Designing a minibinder against a Glycomyces MarR family regulator

The target was a MarR family DNA-binding transcriptional regulator from Glycomyces.

Target sequence: MSDAAPWLDDEEMATWLAFVSLVSRLPNALDGQVRTDAGLSYFEYTVLVVLEHAEDRTMRMSDLAYLANGSLSRLSHVARRLEKEGFIRRFACPTDGRSTLAALTEDGLQKLAEAAPGHVKLVRALVFDELTRDEMRQLGELSKRMLDRINP

Starting binder sequence: SKQEVIDGFLAFIQGQLDKLAAAAKKYPDHDDVQAYVDELVEVTNALKGQYLALAAGSDEAKARELAKFYAGLVKEQVDYKLKLIKELTQ

Predicted complex (target, then binder):
């Protein structure tokens, strides 16, 4: 039985603050590079990636928001810009008139193909190039454990 | 007192939220601005909640140290996005 003390000790606190700092700053680093290199925010890039992997490159807006780690409100704002640029299309779901679908266009697929190599290079530079293989595996395992407690 | 530290932190956080609200109000039809504000409000409230939880179990000195850390992190996040908003609206 673990000790149920509610307070973090000094070492646990230092680890937590480092983790919070990483989680808070990593999205901004990814956003800065993708914006400079591709003219997309990181969230916009993520939206296109999720759609690329969806069946028929089409998904309900609510599912898309969830998988892109954003709110439906945030997605709705970005979707207007992505649609104006021609990277996605939105339309009413044929089987549920209250739902809106988003689909990746050919221009969106091309935009993603142009952006993806730079993104992979950044992810390697920020995360994987600094880790040993054992550290990489530990990071993956620890991340999965934490996600399992958040999303069982 | 610890409560004075917490109240100072909450006042600082509210000031950041007010800046975000002002940006959204100034550009009500700008989709990128609205998306950034929505993101930052969510991030700011999450960090606020984390501080409050940790401060509850802390003495005044630790609550003050945590307030500096979390306020600094919030300010950094908000400043970055306000800079992007400025670039998008010029």
């Amino acid at each position: 039985m673990s000790d149920a003390a509610p307070w973090l000790d000094d070492e646990e606190m230092a680890t937590w603050l480092a983790f919070v700092s990483l989680v808070s700053r990593l999205p901004n680093a990814l956003d800065g590079q993708v914006r400079t290199d591709a003219g997309l925010s990181y969230f916009e890039y993520t939206v296109l990636v999720v759609l690329e992997h969806a069946e028929d490159r089409t998904m309900r807006m609510s599912d898309l928001a969830y998988l892109a780690n954003g709110s439906l409100s945030r997605l709705s704002h970005v979707a207007r810009r992505l649609e104006k640029e021609g990277f996605i299309r939105r339309f009413a779901c044929p089987t549920d008139g209250r739902s809106t679908l988003a689909a990746l266009t050919e221009d969106g697929l091309q935009k993603l193909a142009e952006a993806a190599p730079g993104h992979v290079k950044l992810v390697r530079a920020l995360v994987f190039d600094e880790l040993t293989r054992d550290e990489m595996r530990q990071l993956g395992e620890l991340s999965k454990r934490m996600l399992d407690r958040i999303n069982p | 007192s610890k409560q004075e530290v917490i109240d100072g932190f909450l006042a600082f956080i509210q000031g950041q939220l007010d800046k975000l609200a002002a940006a959204a109000k100034k550009y009500p039809d700008h989709d990128d601005v609205q998306a950034y504000v929505d993101e930052l409000v969510e991030v700011t409230n999450a960090l606020k909640g984390q501080y409050l939880a940790l401060a509850a179990g802390s003495d005044e000195a630790k609550a003050r140290e945590l307030a500096k850390f979390y306020a600094g992190l919030v300010k950094e996040q908000v400043d970055y996005k306000l800079k992007l908003i400025k670039e998008l609206t010029q």

Every structure and binding outcome described here was predicted by computation, and none was measured.

The first design carried E42L, in the binder's second helix, and its predicted affinity was about that of the starting sequence. Glu42 had hydrogen-bonded to target Ser71, while leucine found no steady partner. Nearby, binder Asp38 lost its hydrogen bond to target Ser73, and Ala35 replaced Gln34 against target His77. The Ser71 bond therefore seemed dispensable. The starting sequence remained the parent, the best design so far and the base for the next substitution.

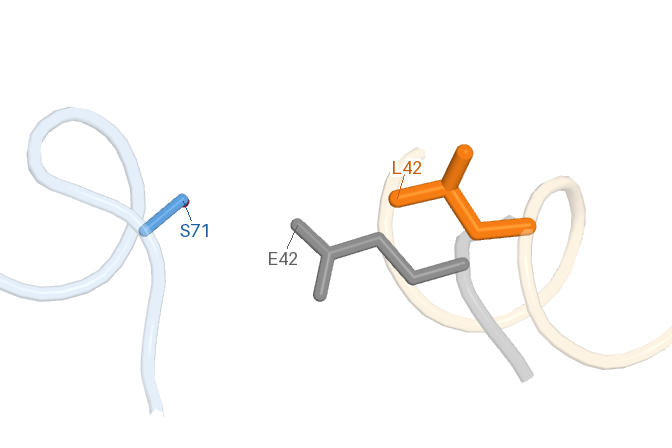
E42L beside target Ser71, with the old side chain in gray, the new one in orange and target residues in blue. Here and below, any dashes link polar atoms that lie close in one sampled model; some don't hold up in repeat predictions, and the text doesn't count them.

E76L, in the third helix, was predicted to weaken binding. Glu76 had formed a salt bridge with target Arg25. Leucine still lay against that arginine but could not pair with its charge, which suggests that nonpolar contact was a poor replacement. Glu76 stayed.

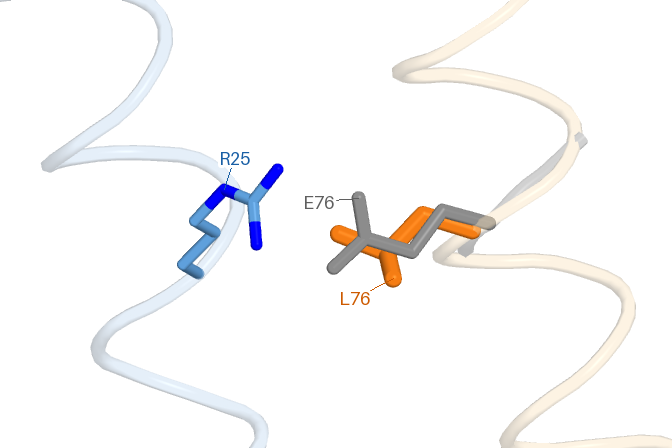
E76L next to target Arg25.

K62H was predicted to be harmless. Lys62 had no stable contact with the target, and histidine only grazed target Trp7. Binder Ser58 also came to rest on Trp7, while Leu54 and Tyr70 lost their packing against target Met13 and Leu17, respectively. These changes may have offset one another, and the parent was kept.

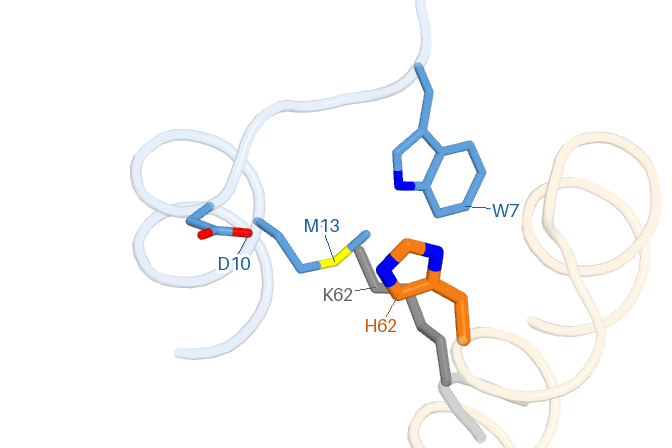
K62H with target Trp7, Asp10 and Met13.

With G57E, in the second helix, predicted affinity was essentially unchanged. Glutamate lay against target Trp7, which the glycine had only brushed. More contact with this loop residue brought no evident benefit, and the substitution was not carried forward.

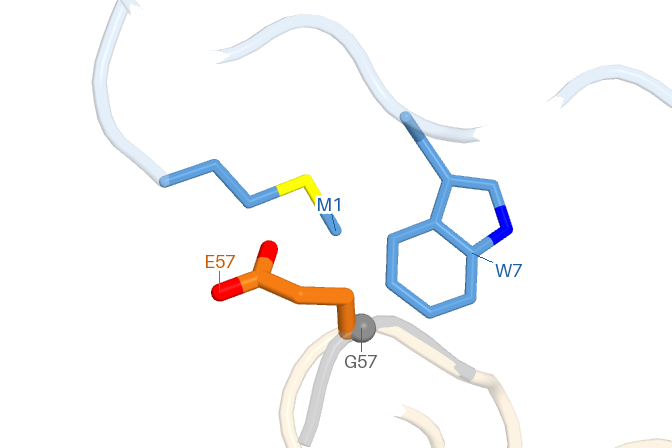
G57E with target Met1 and Trp7.

The next design combined D32S and Q77D and was predicted to boost binding greatly. Asp32, in the second helix, had formed a salt bridge with target Arg81 but also sat close to the like charge of target Glu44. Serine made only glancing contact with either. In the third helix, Gln77 had rested on target Ser24 and hydrogen-bonded to its backbone and to target Asn28, and the shorter aspartate kept only the Asn28 bond. Elsewhere, binder Asp31 gained a hydrogen bond to target His77, and binder Tyr36 settled against the target's own Asp31.

Relief of the repulsion from Glu44 is a plausible explanation, as is a better fit of the short side chain beside Asn28. Neither substitution was tested alone, so the credit belongs to the pair. This design became the parent.

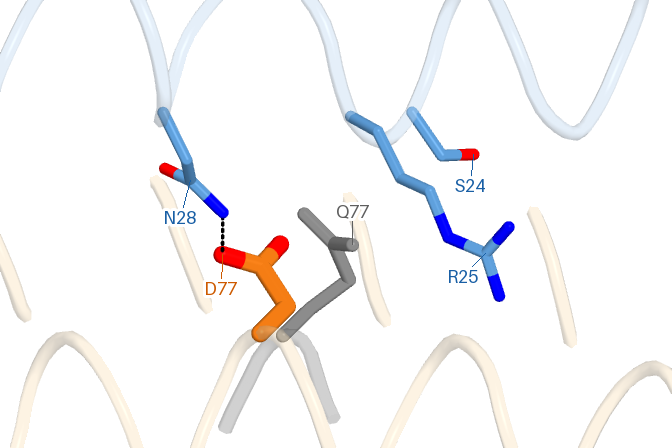
Q77D with target Ser24, Arg25 and Asn28.

A35V with L47N, both in the second helix, was far inferior to the new parent by the score. Ala35 had lightly touched target Arg74, His77 and Val78, and valine pressed against His77. Leu47 had skimmed target Val20 and Ser24, whereas asparagine held no lasting contact. Binder Asp31 also lost its packing against target Arg80, as did binder Tyr36 against target Asp31 and Ser41. Valine and asparagine both favor helices less than the residues they replaced, so either could have disturbed how this helix sat. Both were dropped.

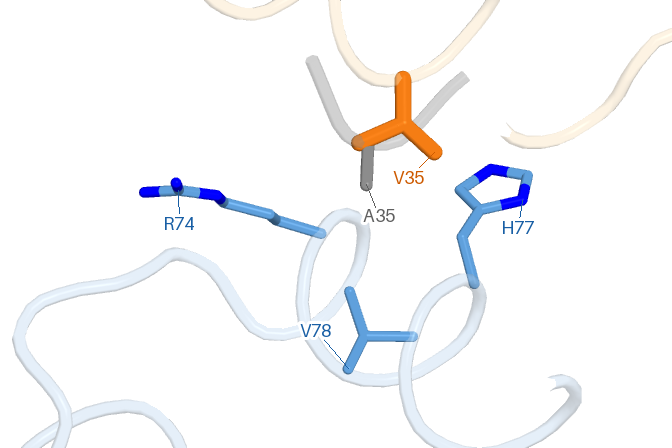
A35V with target Arg74, His77 and Val78.

Predicted affinity was lower with D31A. Binder Asp31 had lain against target His77 and Arg80, hydrogen-bonding to the first and forming a salt bridge with the second. Alanine kept only faint contact with target His77 and Arg81. The carboxylate probably helped anchor this end of the second helix, and it was retained.

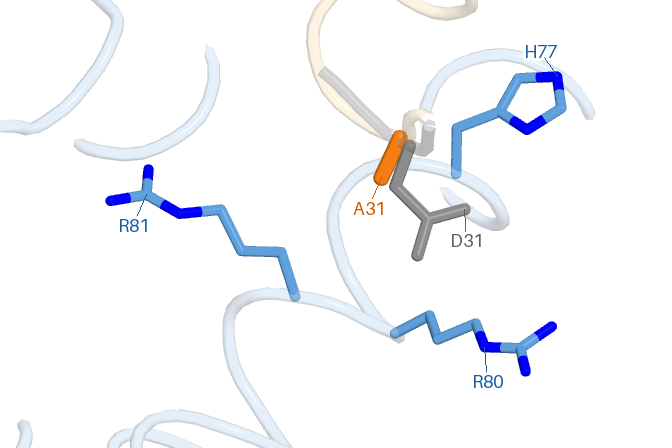
D31A with target His77, Arg80 and Arg81.

A35D came out level with the parent by the score. In place of alanine's light contacts, aspartate packed against target Arg74 and Val78 and formed a salt bridge with Arg74. However, binder Asp31 lost its hydrogen bond to target His77, and binder Leu84 lost contact with target Arg35. The new salt bridge may only have made up for those losses, and the parent stood.

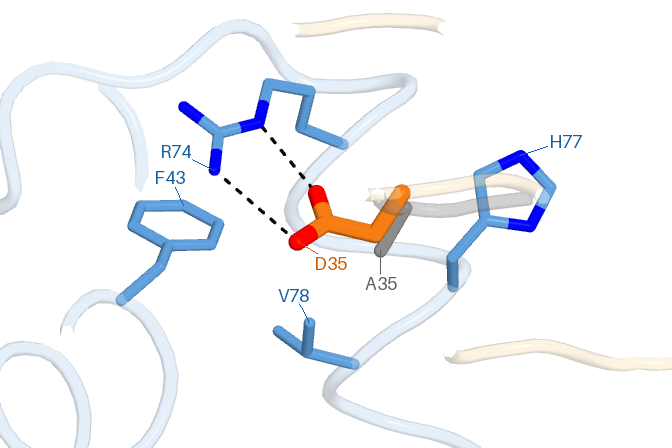
A35D among target Phe43, Arg74, His77 and Val78.

Together, D38W and E76Q were predicted to diminish binding. Tryptophan exchanged the hydrogen bond between Asp38 and target Ser73 for packing against Ser73 and Arg74. Gln76 still touched target Arg25, but with a hydrogen bond in place of the salt bridge. The result agreed with E76L in pointing to a need for negative charge at position 76, although the bulky tryptophan could also have been responsible. Neither was kept.

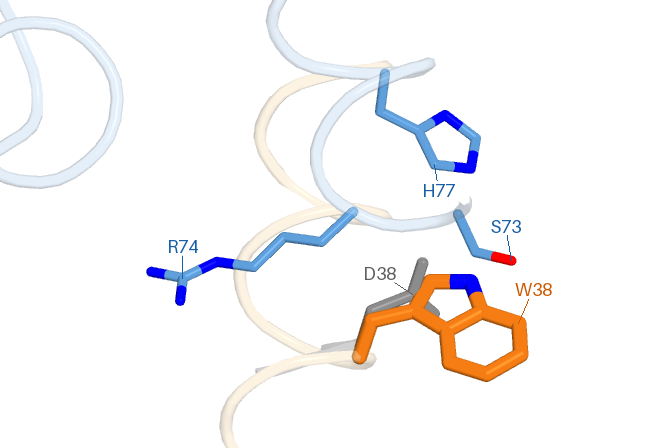
D38W with target Ser73, Arg74 and His77.

D29G, in a binder loop, made no appreciable difference to predicted affinity. Neither aspartate nor glycine had a consistent contact with the target, and the parent stayed as it was.

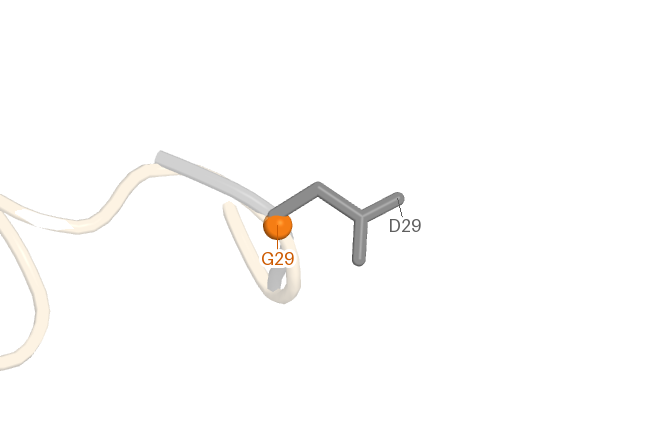
D29G, with no target residue near enough to be drawn.

L40A, in the second helix, was predicted to strengthen binding. Neither leucine nor alanine made steady contact with the target, so the contacts do not explain the gain. A smaller side chain might have let the binder's helices settle differently, but that is conjecture. This design became the parent, carrying L40A along with D32S and Q77D.

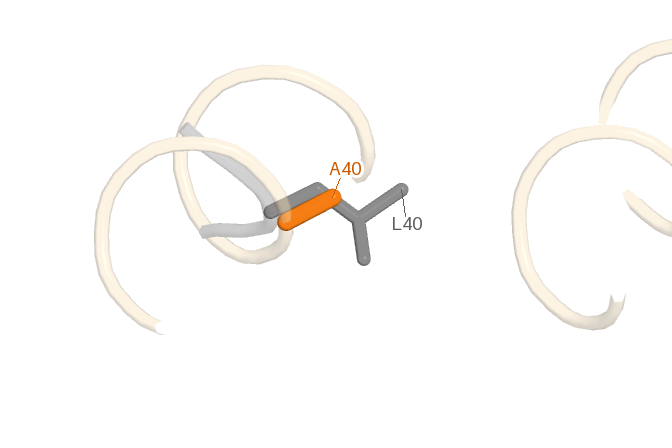
L40A, with no target residue close enough to show.

On that parent, A35E was predicted to be neither helpful nor harmful. Glutamate reached farther than alanine, hydrogen-bonding to target Ser41 and lying against target Phe43 and Val78. It also brought its charge close to target Glu44, which may have cancelled the benefit. Ala35 was retained.

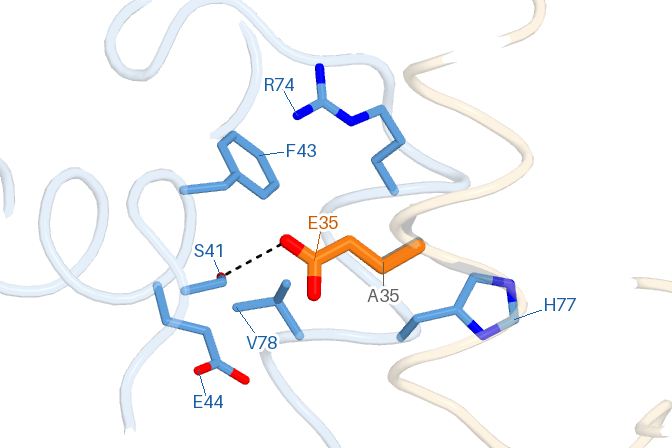
A35E with target Ser41, Phe43, Glu44, Arg74, His77 and Val78.

Pairing A35T with E39R gave a much lower predicted affinity. Threonine leaned on target Arg74, while the charge reversal at position 39 replaced a salt bridge to that same arginine with two positive charges side by side. Hydrogen bonds from binder Asp38, Glu42 and Lys81 to target Ser73, Ser71 and Asn28, respectively, also disappeared. Repulsion is a likely cause, but threonine, which is beta-branched like valine, may have contributed. The pair was discarded.

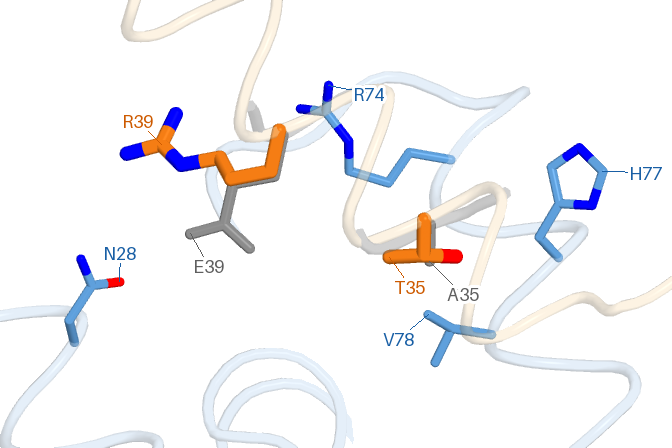
A35T and E39R with target Asn28, Arg74, His77 and Val78.

The design with E39S roughly matched the parent by the score. Serine stayed in contact with target Arg74 without the salt bridge, and binder Lys81 lost its hydrogen bond to target Asn28. Both interactions thus appeared expendable, so their loss alone probably did not explain the previous result. The parent kept Glu39.

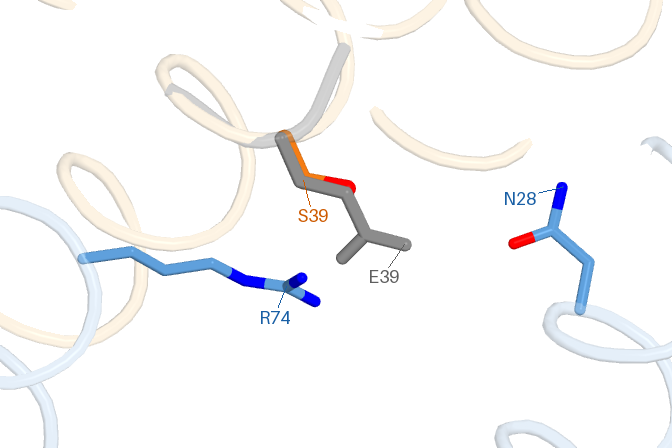
E39S with target Asn28 and Arg74.

Y70L and L88R, both in the third helix, were predicted to be harmful in combination. Tyr70 had hydrogen-bonded to target Trp16 and packed against Leu17, while leucine only just reached target Val20. Binder Gln50 took up contact with Trp16, and binder Leu73 lost its contact with target Ser24. Leu88 had brushed target Arg35, whereas arginine sat near the positive charge of target Arg81. Either the missing aromatic ring or the added repulsion could account for the decline, and neither substitution was adopted.

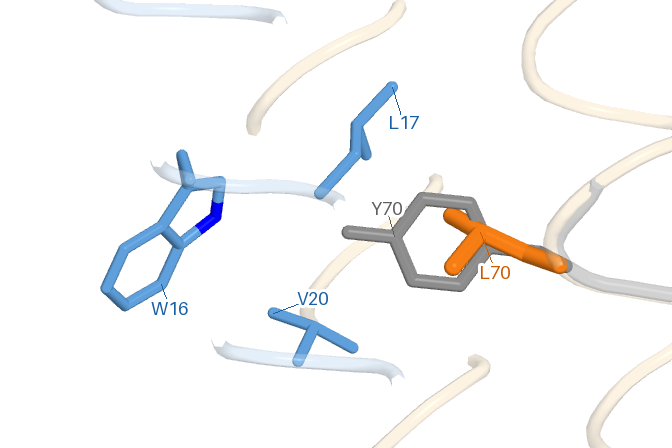
Y70L with target Trp16, Leu17 and Val20.

A design with F69I and L73Q was inferior to the parent by the score. Isoleucine preserved the contact of Phe69 with target Leu17. Leu73 had covered target Ser21 and Ser24, but glutamine kept only Ser21. A smaller side chain at 69 and a polar one at 73 may have loosened the fit against this target helix, though their effects could not be separated. The parent was retained.

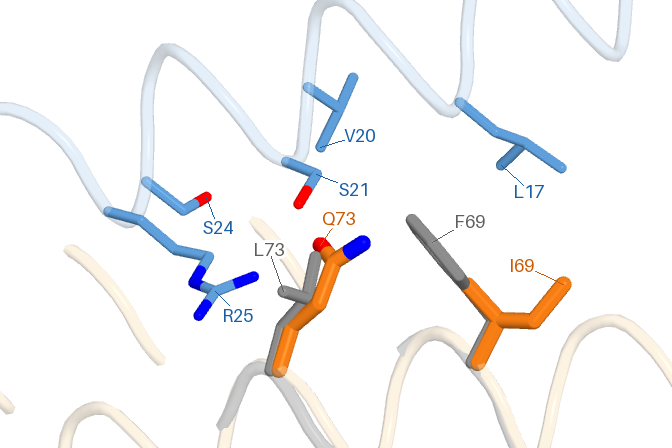
F69I and L73Q with target Leu17, Val20, Ser21, Ser24 and Arg25.

The best design overall carried D32S, L40A and Q77D. Its predicted affinity was far higher than that of the starting sequence, and its interface was modelled with confidence.

Final binder sequence: SKQEVIDGFLAFIQGQLDKLAAAAKKYPDHDSVQAYVDEAVEVTNALKGQYLALAAGSDEAKARELAKFYAGLVKEDVDYKLKLIKELTQ

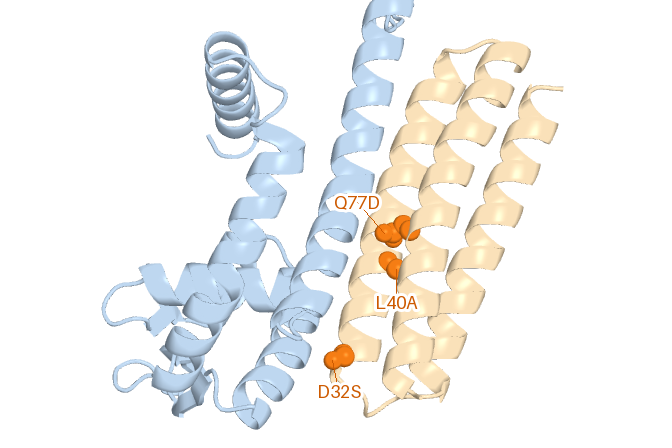
The whole final complex, with the target in pale blue, the binder in pale orange and the side chains that differ from the start as orange spheres.

Overall, the predictions favored a binder that met this target with two helices and placed acidic side chains selectively. The clearest cases were binder Asp31, facing target His77 and Arg80, and binder Glu76, facing target Arg25. A small neutral serine at 32, near target Glu44, was favored jointly with an aspartate at 77 bonded to target Asn28. Alanine was preferred to leucine at 40, outside the direct contacts. Positions 39 and 42 could each give up their charge, and position 35 accepted alanine or either acid.

The favored design also kept binder Phe69, Tyr70 and Leu73 as an aromatic and nonpolar surface along the target helix from Trp16 to Ser24, though these were varied only in paired substitutions. Binder Tyr36 and Tyr80 hydrogen-bonded around target Asp31, and binder Leu54, Leu66 and Leu84 added packing, but none of these was varied.

The predictions argued against removing the acids at 31 and 76. Less certainly, because the evidence came from pairs, they also argued against positive charges beside target Arg74 or Arg81, beta-branched residues at 35, a bulky residue at 38, and polar replacements for the leucines at 47 and 73.